Substitutions in an antibody Fv against cold shock protein CspA

The target was cold shock protein CspA from Pseudomonadota.

Target sequence: METGTVKFFNAQKGFGFITPDAGGKDLFVHISQVRGGAPLQDNQRVQYQSQQGKKGPEAANVSPV

Starting Fv (heavy chain H: and light chain L:, each numbered sequentially): VH: QVQLQESGPGLVKPSQTLSLTCSFSGFSLTDDDASVGWIRQPSGKGLEWLAHIDSEDEKYYNPSLKSRLTISKDTSKNQVSLKITSVTAADTAVYFCARGDEYTNTFASWGQGTLVTVSS VL: DIQMTQSTSSLSASVGDRVTITCRASQSVIIVLNWYQQKPGKAVKLLIYWTDNLESGVPSRFSGSGSGTDYTLTISSLQQEDFATYFCQQGKSEPLTFGQGTKLEIK

Backbone model:
């Protein structure tokens, strides 16, 4: 599990981006990958698994830390 | 392979309605994350976004053209249409359709464009 | 509305040069910034999405960087086929907006 910070989250459209603590590219996150199904908040600390999605780099299995 | 092709009238007289159709293949507007947008380019000028429509039938319009624009889709035909009412010479441009991403509005595939001239 | 400004409308360079094209947003676009290439008679081509992600099939000499309001497209070693017009585009909020374009010409 990697850790990072939510850069922003658009609750209405159900997506956002996560900045990895380890550096590298910001990761797309869809709300379907958020455990519990609740929108993330800007600057929220999270843990996740990085993967290559069909849109580009993304985060999966996202939960608060 | 995603492919898009625009069709339009070529020549339209001022005050008439411009109708454009985007026919596409390689994706469907029943996908959760797809959209189709219209972008135009007047000769020697930049790109101007006009409208887009997503898989959930949400429609977005450039407010600079206000109520002159109507976008619609026919998912059974893989087509998206754009109408522009009350055209003037300022609407003369190459019109593109493009497949977008409904979240980040990234247009990964574009048609070749179709020229529309508004002239008496 | 978010205005996108490419301060350079035309840029001359030689094959092999390192070229940088800049784009400034009037408000933060928070990484949702894309770069496109346009050549006469060809479909517009996506090069870079989400600031720094290379689109599939685009040569690795293209790269993007930036944050907030300031973004760049870099071509590390210019090739003959790279002479084109380049546009930035923000996808953060409607109305979606493009920069005015930067035409890259052979010196």
């Amino acid at each position: 599990m990697e850790t990072g910070t939510v850069k922003f989250f658009n609750a209405q459209k159900g997506f956002g981006f996560i900045t990895p603590d380890a550096g590298g590219k910001d990761l797309f996150v869809h709300i379907s990958q958020v455990r519990g199904g609740a929108p993330l908040q800007d600057n929220q600390r999270v843990q996740y698994q990085s993967q290559q999605g069909k849109k580009g780099p993304e985060a999966a299995n996202v939960s608060p830390v | 392979q995603v492919q898009l092709q625009e069709s339009g009238p070529g020549l339209v007289k001022p005050s008439q309605t411009l109708s454009l159709t985007c026919s596409f293949s390689g994706f469907s507007l029943t996908d959760d994350d797809a959209s189709v947008g219209w972008i135009r380019q007047p000769s020697g000028k930049g790109l101007e976004w006009l409208a887009h429509i997503d898989s959930e039938d949400e429609k977005y319009y450039n407010p600079s053209l206000k109520s002159r624009l109507t976008i619609s889709k026919d998912t059974s035909k893989n087509q998206v249409s754009l109408k522009i009412t009350s055209v003037t010479a300022a609407d003369t441009a190459v019109y593109f359709c493009a497949r977008g991403d409904e979240y980040t509005n990234t247009f990964a595939s574009w048609g070749q464009g179709t020229l529309v001239t508004v002239s008496s | 509305d978010i205005q996108m400004t490419q301060s350079t409308s035309s840029l001359s360079a030689s094959v092999g040069d390192r070229v940088t094209i800049t784009c400034r947003a009037s408000q933060s676009v928070i990484i949702v910034l894309n770069w496109y290439q346009q050549k006469p008679g060809k479909a517009v081509k996506l090069l870079i999405y989400w600031t720094d992600n290379l689109e599939s099939g685009v040569p690795s000499r293209f790269s993007g960087s930036g944050s907030g309001t300031d973004y760049t497209l870099t071509i590390s070693s210019l090739q003959q086929e790279d002479f084109a017009t380049y546009f930035c585009q923000q996808g953060k909020s409607e109305p979606l907006t493009f920069g005015q374009g930067t035409k890259l010409e052979i010196k």

All structures and binding changes described here were computational predictions, and none was measured in the laboratory.

Round 1. Following H:T104Y in CDR-H3, predicted affinity fell sharply relative to the starting design, which remained the running best. H:Thr104 had rested against the target's Phe17 and Phe28, whereas the tyrosine variant could not be placed reliably on the target. The space beside these two strand residues was probably too small for another ring.

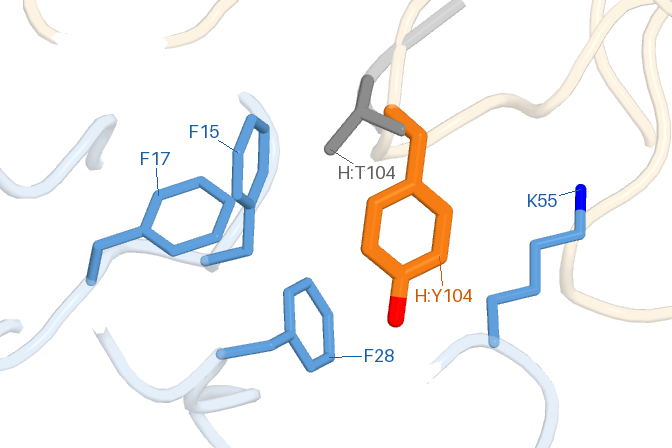
H:T104Y with target Phe15, Phe17, Phe28 and Lys55, showing the old side chain in gray, the new one in orange and target residues in blue. Each close-up shows one of several predicted models, with close polar atoms joined by dashes; only those that persist from model to model count as bonds in the text.

Round 2. The computed effect of L:D52S, in CDR-L2, was roughly flat for binding, and the substitution was not kept. Serine preserved the backbone hydrogen bond to target Lys25 but lost the aspartate's packing against it. Elsewhere, packing lapsed between H:Asp33 and target Lys55 and between L:Ile31 and target Lys7. The negative charge at this position appeared dispensable.

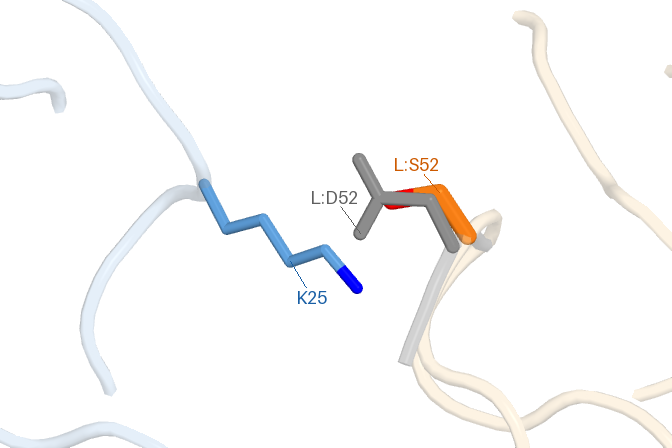
L:D52S beside target Lys25.

Round 3. Given H:Y60R in CDR-H2, the model expected greatly diminished binding, so the running best stood. H:Tyr60 had only grazed target Lys13, yet the arginine variant gave no dependable complex. Repulsion from the lysine or a loss of support for nearby loops was possible, but so light a contact did not settle the cause.

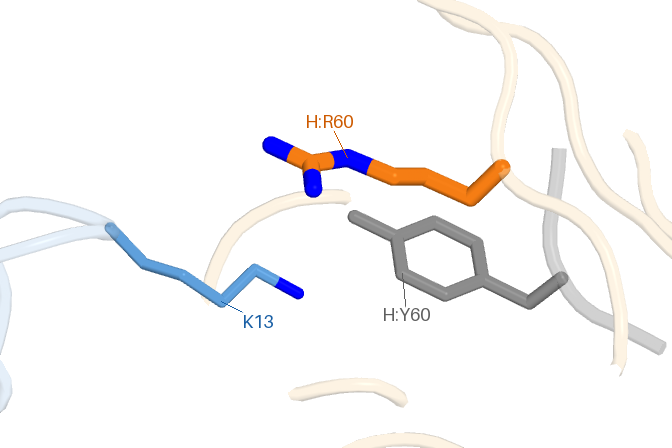
H:Y60R with target Lys13.

Round 4. L:I31L in CDR-L1 sent predicted binding far below the running best and was dropped. L:Ile31 had packed against target Lys7, Phe17 and Asp26, and with leucine the binding arrangement became uncertain. The two side chains are equal in size and similarly hydrophobic, so the site seemed to depend on shape, perhaps on isoleucine's branch close to the backbone.

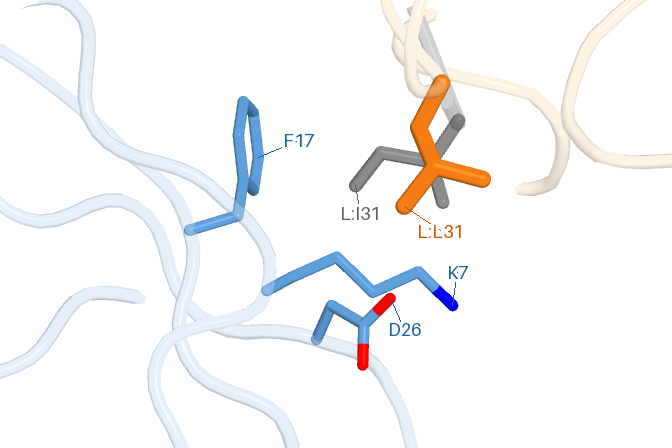
L:I31L among target Lys7, Phe17 and Asp26.

Round 5. The binder bearing H:T104L was predicted to engage the target far less tightly than the running best, and threonine stayed. Its contacts with target Phe17 and Phe28 gave way to a complex that could not be modelled with confidence. Leucine usually suits aromatic neighbours, which suggested that, like tyrosine, it was too bulky for this CDR-H3 position.

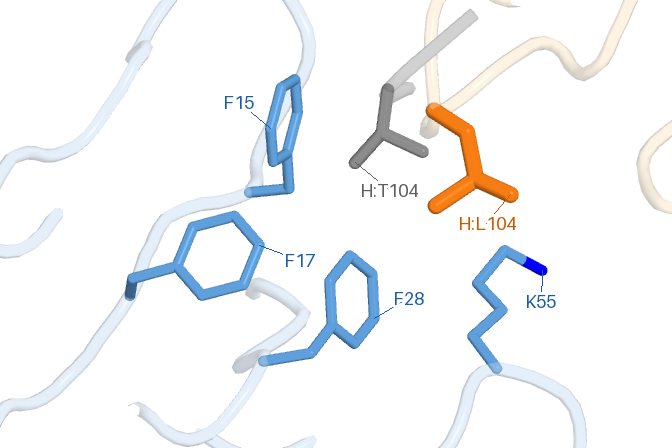
H:T104L with target Phe15, Phe17, Phe28 and Lys55.

Round 6. Predicted affinity decreased steeply after the framework substitution L:Y49V, leaving the running best unchanged. L:Tyr49 had lain against target Gly56, while the valine variant found no convincing placement. Glycine leaves the backbone exposed for a flat ring to cover, and valine may have been too short to reach it.

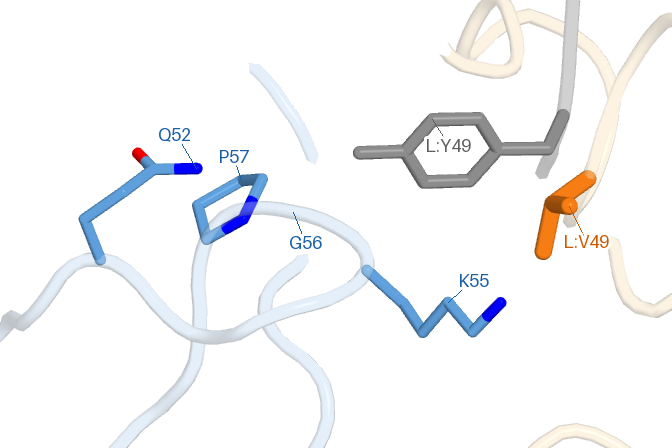
L:Y49V with target Gln52, Lys55, Gly56 and Pro57.

Round 7. Computed against the running best, H:A34V in CDR-H1 was about neutral for binding and was not carried forward. Neither residue made a steady contact with the target. Elsewhere, L:Tyr49 gained a hydrogen bond to the backbone of target Lys55, and L:Ile31 lost its packing against target Lys7, with no evident net benefit.

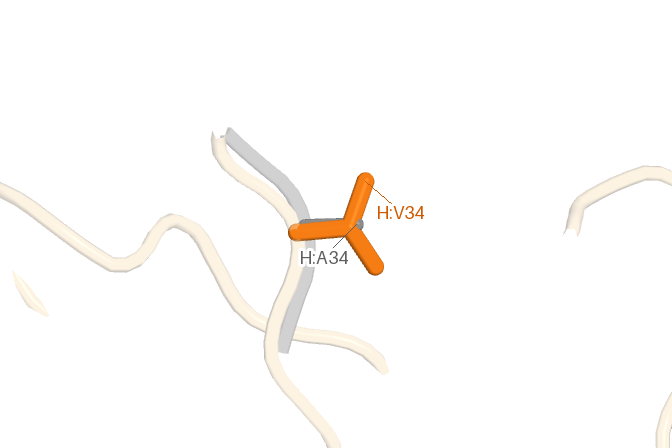
H:A34V, with no target residue near enough to draw.

Round 8. With L:D52W in CDR-L2, binding was expected to diminish, so aspartate was retained. Tryptophan lay against target Lys25 and Asp26 but lacked the backbone hydrogen bond to Lys25. Since serine had kept that bond and held level, the bond probably mattered more than added bulk against this charged loop.

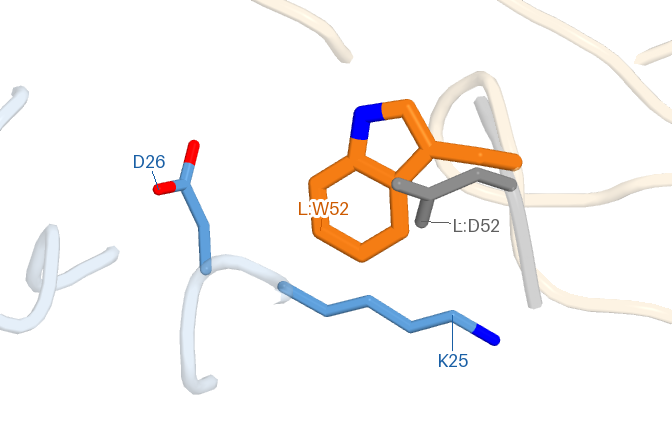
L:D52W beside target Lys25 and Asp26.

Round 9. L:N53K, also in CDR-L2, brought modelled binding down heavily against the running best and was set aside. L:Asn53 had packed against target Pro57, but the lysine variant yielded no trustworthy structure of the complex. A longer, positive side chain may have crowded the proline or been repelled by nearby target Lys25.

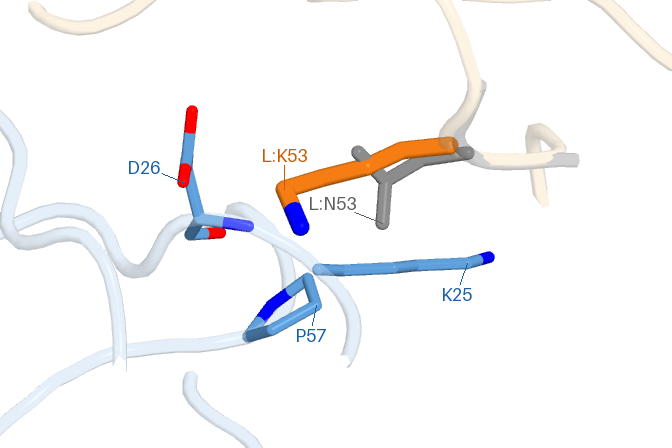
L:N53K laid onto the earlier design's pose, with target Lys25, Asp26 and Pro57.

Round 10. The binder carrying H:T104V was predicted to hold the target less tightly than the running best and was not kept. Valine touched target Phe15 and Phe17, where threonine had touched Phe17 and Phe28. Its similar shape may explain why the loss was milder than with tyrosine or leucine. The remaining penalty hinted that threonine's hydroxyl helped position CDR-H3, although it showed no hydrogen bond to the target.

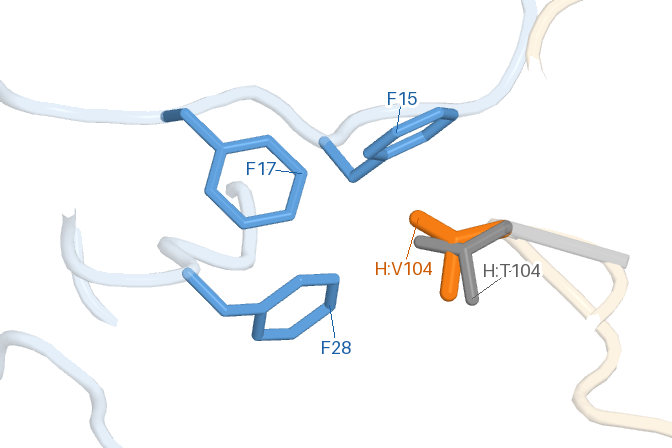
H:T104V with target Phe15, Phe17 and Phe28.

Round 11. Predicted affinity was essentially maintained following H:E56D in CDR-H2, and the running best stayed as it was. Neither glutamate nor aspartate contacted the target consistently, so shortening the side chain while keeping its charge presumably changed little at the interface.

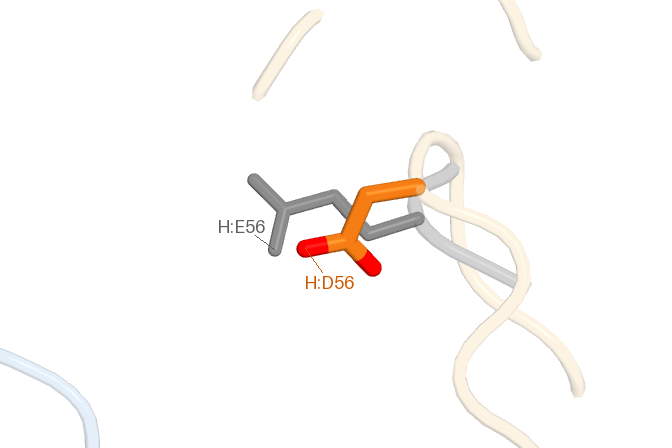
H:E56D, with no target residue within drawing range.

Round 12. The computed outcome of H:E102R in CDR-H3 was positive for binding, and this variant became the running best. Both side chains merely brushed target Lys13, and neighbouring H:Tyr103 stopped packing against target Lys55. These contacts did not explain the gain, and simple charge pairing with Lys13 would have favored glutamate.

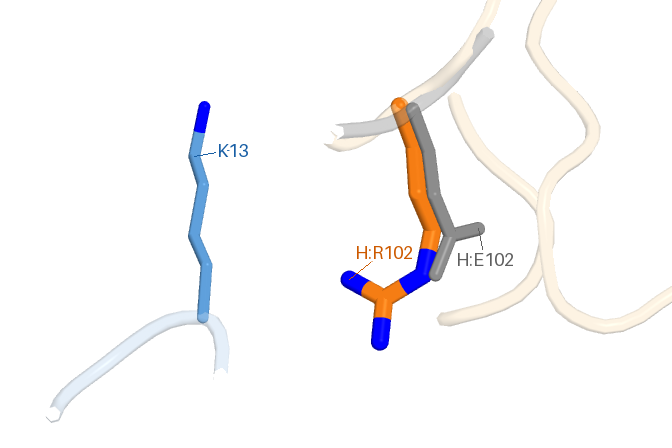
H:E102R beside target Lys13.

Round 13. Given H:R102L at the same position, the model expected weaker binding than for the new running best, so arginine was carried forward. Leucine, like arginine, made only glancing contact with target Lys13. A long polar side chain may have suited the edge of the interface better than a hydrophobic one, though the contacts did not distinguish them.

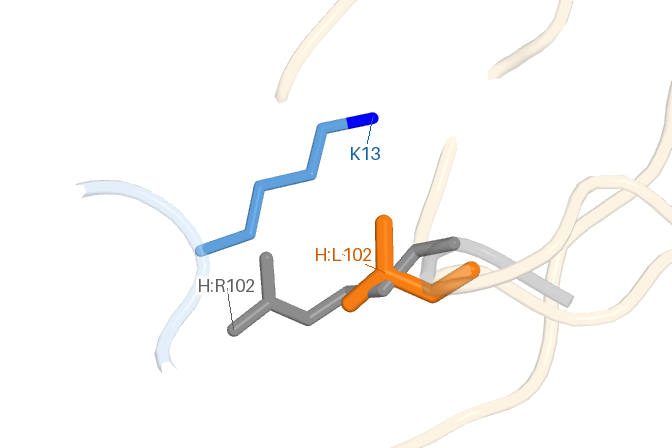
H:R102L beside target Lys13.

Round 14. L:W50D in CDR-L2 left predicted binding about level with the running best and was not adopted. L:Trp50 had packed against target Phe17, Phe28 and Lys55, whereas aspartate kept only Phe17. Attraction to the target's nearby lysines might have offset the lost packing, but no salt bridge appeared. Broad contact was thus a poor guide to whether this residue was needed.

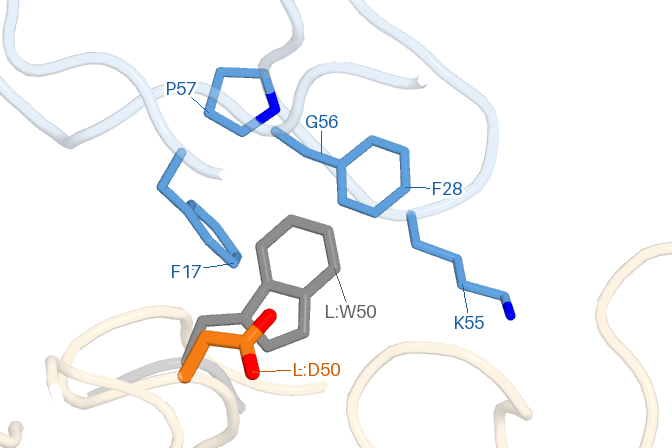
L:W50D with target Phe17, Phe28, Lys55, Gly56 and Pro57.

Round 15. The binder bearing H:N105R in CDR-H3 was modelled as engaging far less tightly than the running best and was discarded. H:Asn105 had scarcely reached target Lys13, and with arginine no reliable binding mode emerged. Extra bulk and positive charge may have repelled that lysine or disturbed the loop presenting H:Tyr103 and H:Thr104.

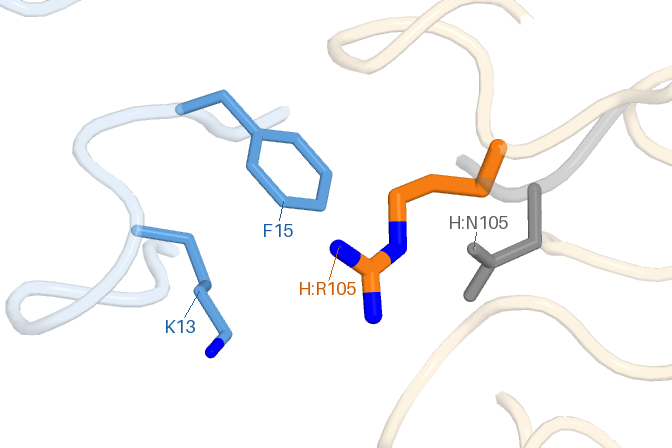
H:N105R with target Lys13 and Phe15.

Round 16. Predicted affinity increased following L:P95V in CDR-L3, and the substitution joined the running best. Neither proline nor valine had a lasting target contact. However, H:Arg102 gained a backbone hydrogen bond to target Lys13, and L:Lys92 began to pack against target Phe8. The benefit was probably indirect, with removal of proline's backbone constraint letting the loops settle differently.

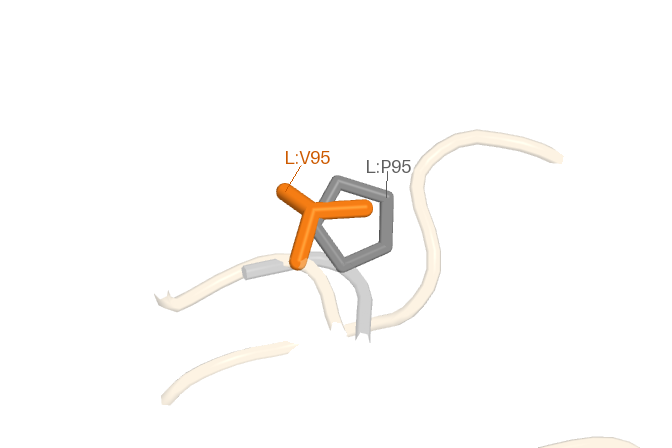
L:P95V, with no target residue close enough to show.

Round 17. Computed against the running best, L:V32L in CDR-L1 was favorable for binding and was kept. Valine had reached only target Phe8, while the longer leucine also reached Phe15 and Phe17. H:Thr104 regained contact with target Phe28, as did L:Trp50 with target Gly56 and Pro57. Packing was lost between L:Tyr49 and target Lys55 and between L:Lys92 and target Phe8. Fuller coverage of the aromatic surface likely outweighed those losses.

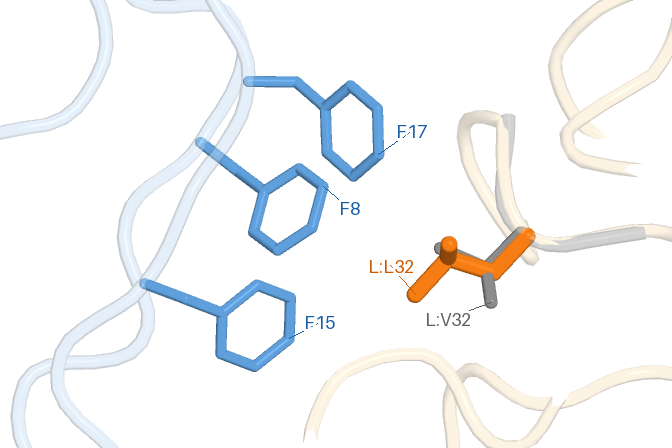
L:V32L with target Phe8, Phe15 and Phe17.

The best design overall combined H:E102R, L:P95V and L:V32L. It was predicted to bind far better than the starting design, and its interface was modelled with confidence.

Final Fv sequence: VH: QVQLQESGPGLVKPSQTLSLTCSFSGFSLTDDDASVGWIRQPSGKGLEWLAHIDSEDEKYYNPSLKSRLTISKDTSKNQVSLKITSVTAADTAVYFCARGDRYTNTFASWGQGTLVTVSS VL: DIQMTQSTSSLSASVGDRVTITCRASQSVIILLNWYQQKPGKAVKLLIYWTDNLESGVPSRFSGSGSGTDYTLTISSLQQEDFATYFCQQGKSEVLTFGQGTKLEIK

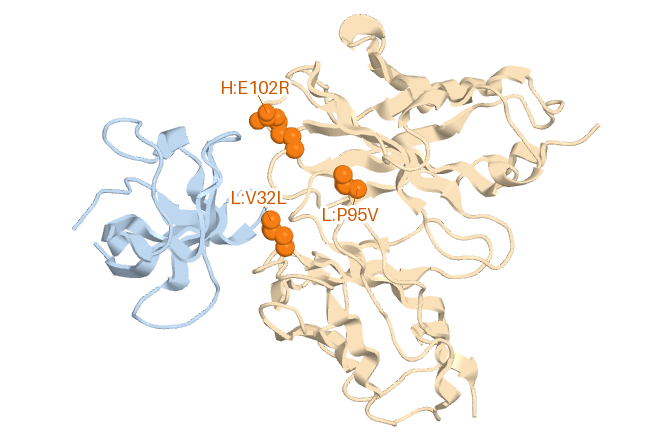
The whole final complex, with the target in pale blue, the binder in pale orange and side chains that differ from the start as orange spheres.

The predictions favored a binder that covered the target's Phe8, Phe15, Phe17 and Phe28 with closely fitted side chains: leucine at L:32, isoleucine at L:31 and a small threonine at H:104. H:Tyr103, which also hydrogen-bonded to target His30, and L:Ile30 shared this surface but were never varied. L:Trp50 covered it too, although aspartate was tolerated there. Beside target Gly56 and Pro57, L:Tyr49 and L:Asn53 were preferred to their replacements.

Around the aromatic patch, the favored design made polar contacts. H:Asp33 and H:Asp101 formed salt bridges with target Lys55, and L:Glu94 formed one with target Lys13, though none of these acids was tested by substitution. The predictions also favored a small polar residue at L:52 that kept the backbone hydrogen bond to target Lys25, arginine at H:102, and valine over proline at L:95. They argued against larger or purely hydrophobic residues at H:104, altered branching at L:31, valine at L:49, tryptophan at L:52, leucine at H:102, and long positive side chains at H:60, H:105 and L:53.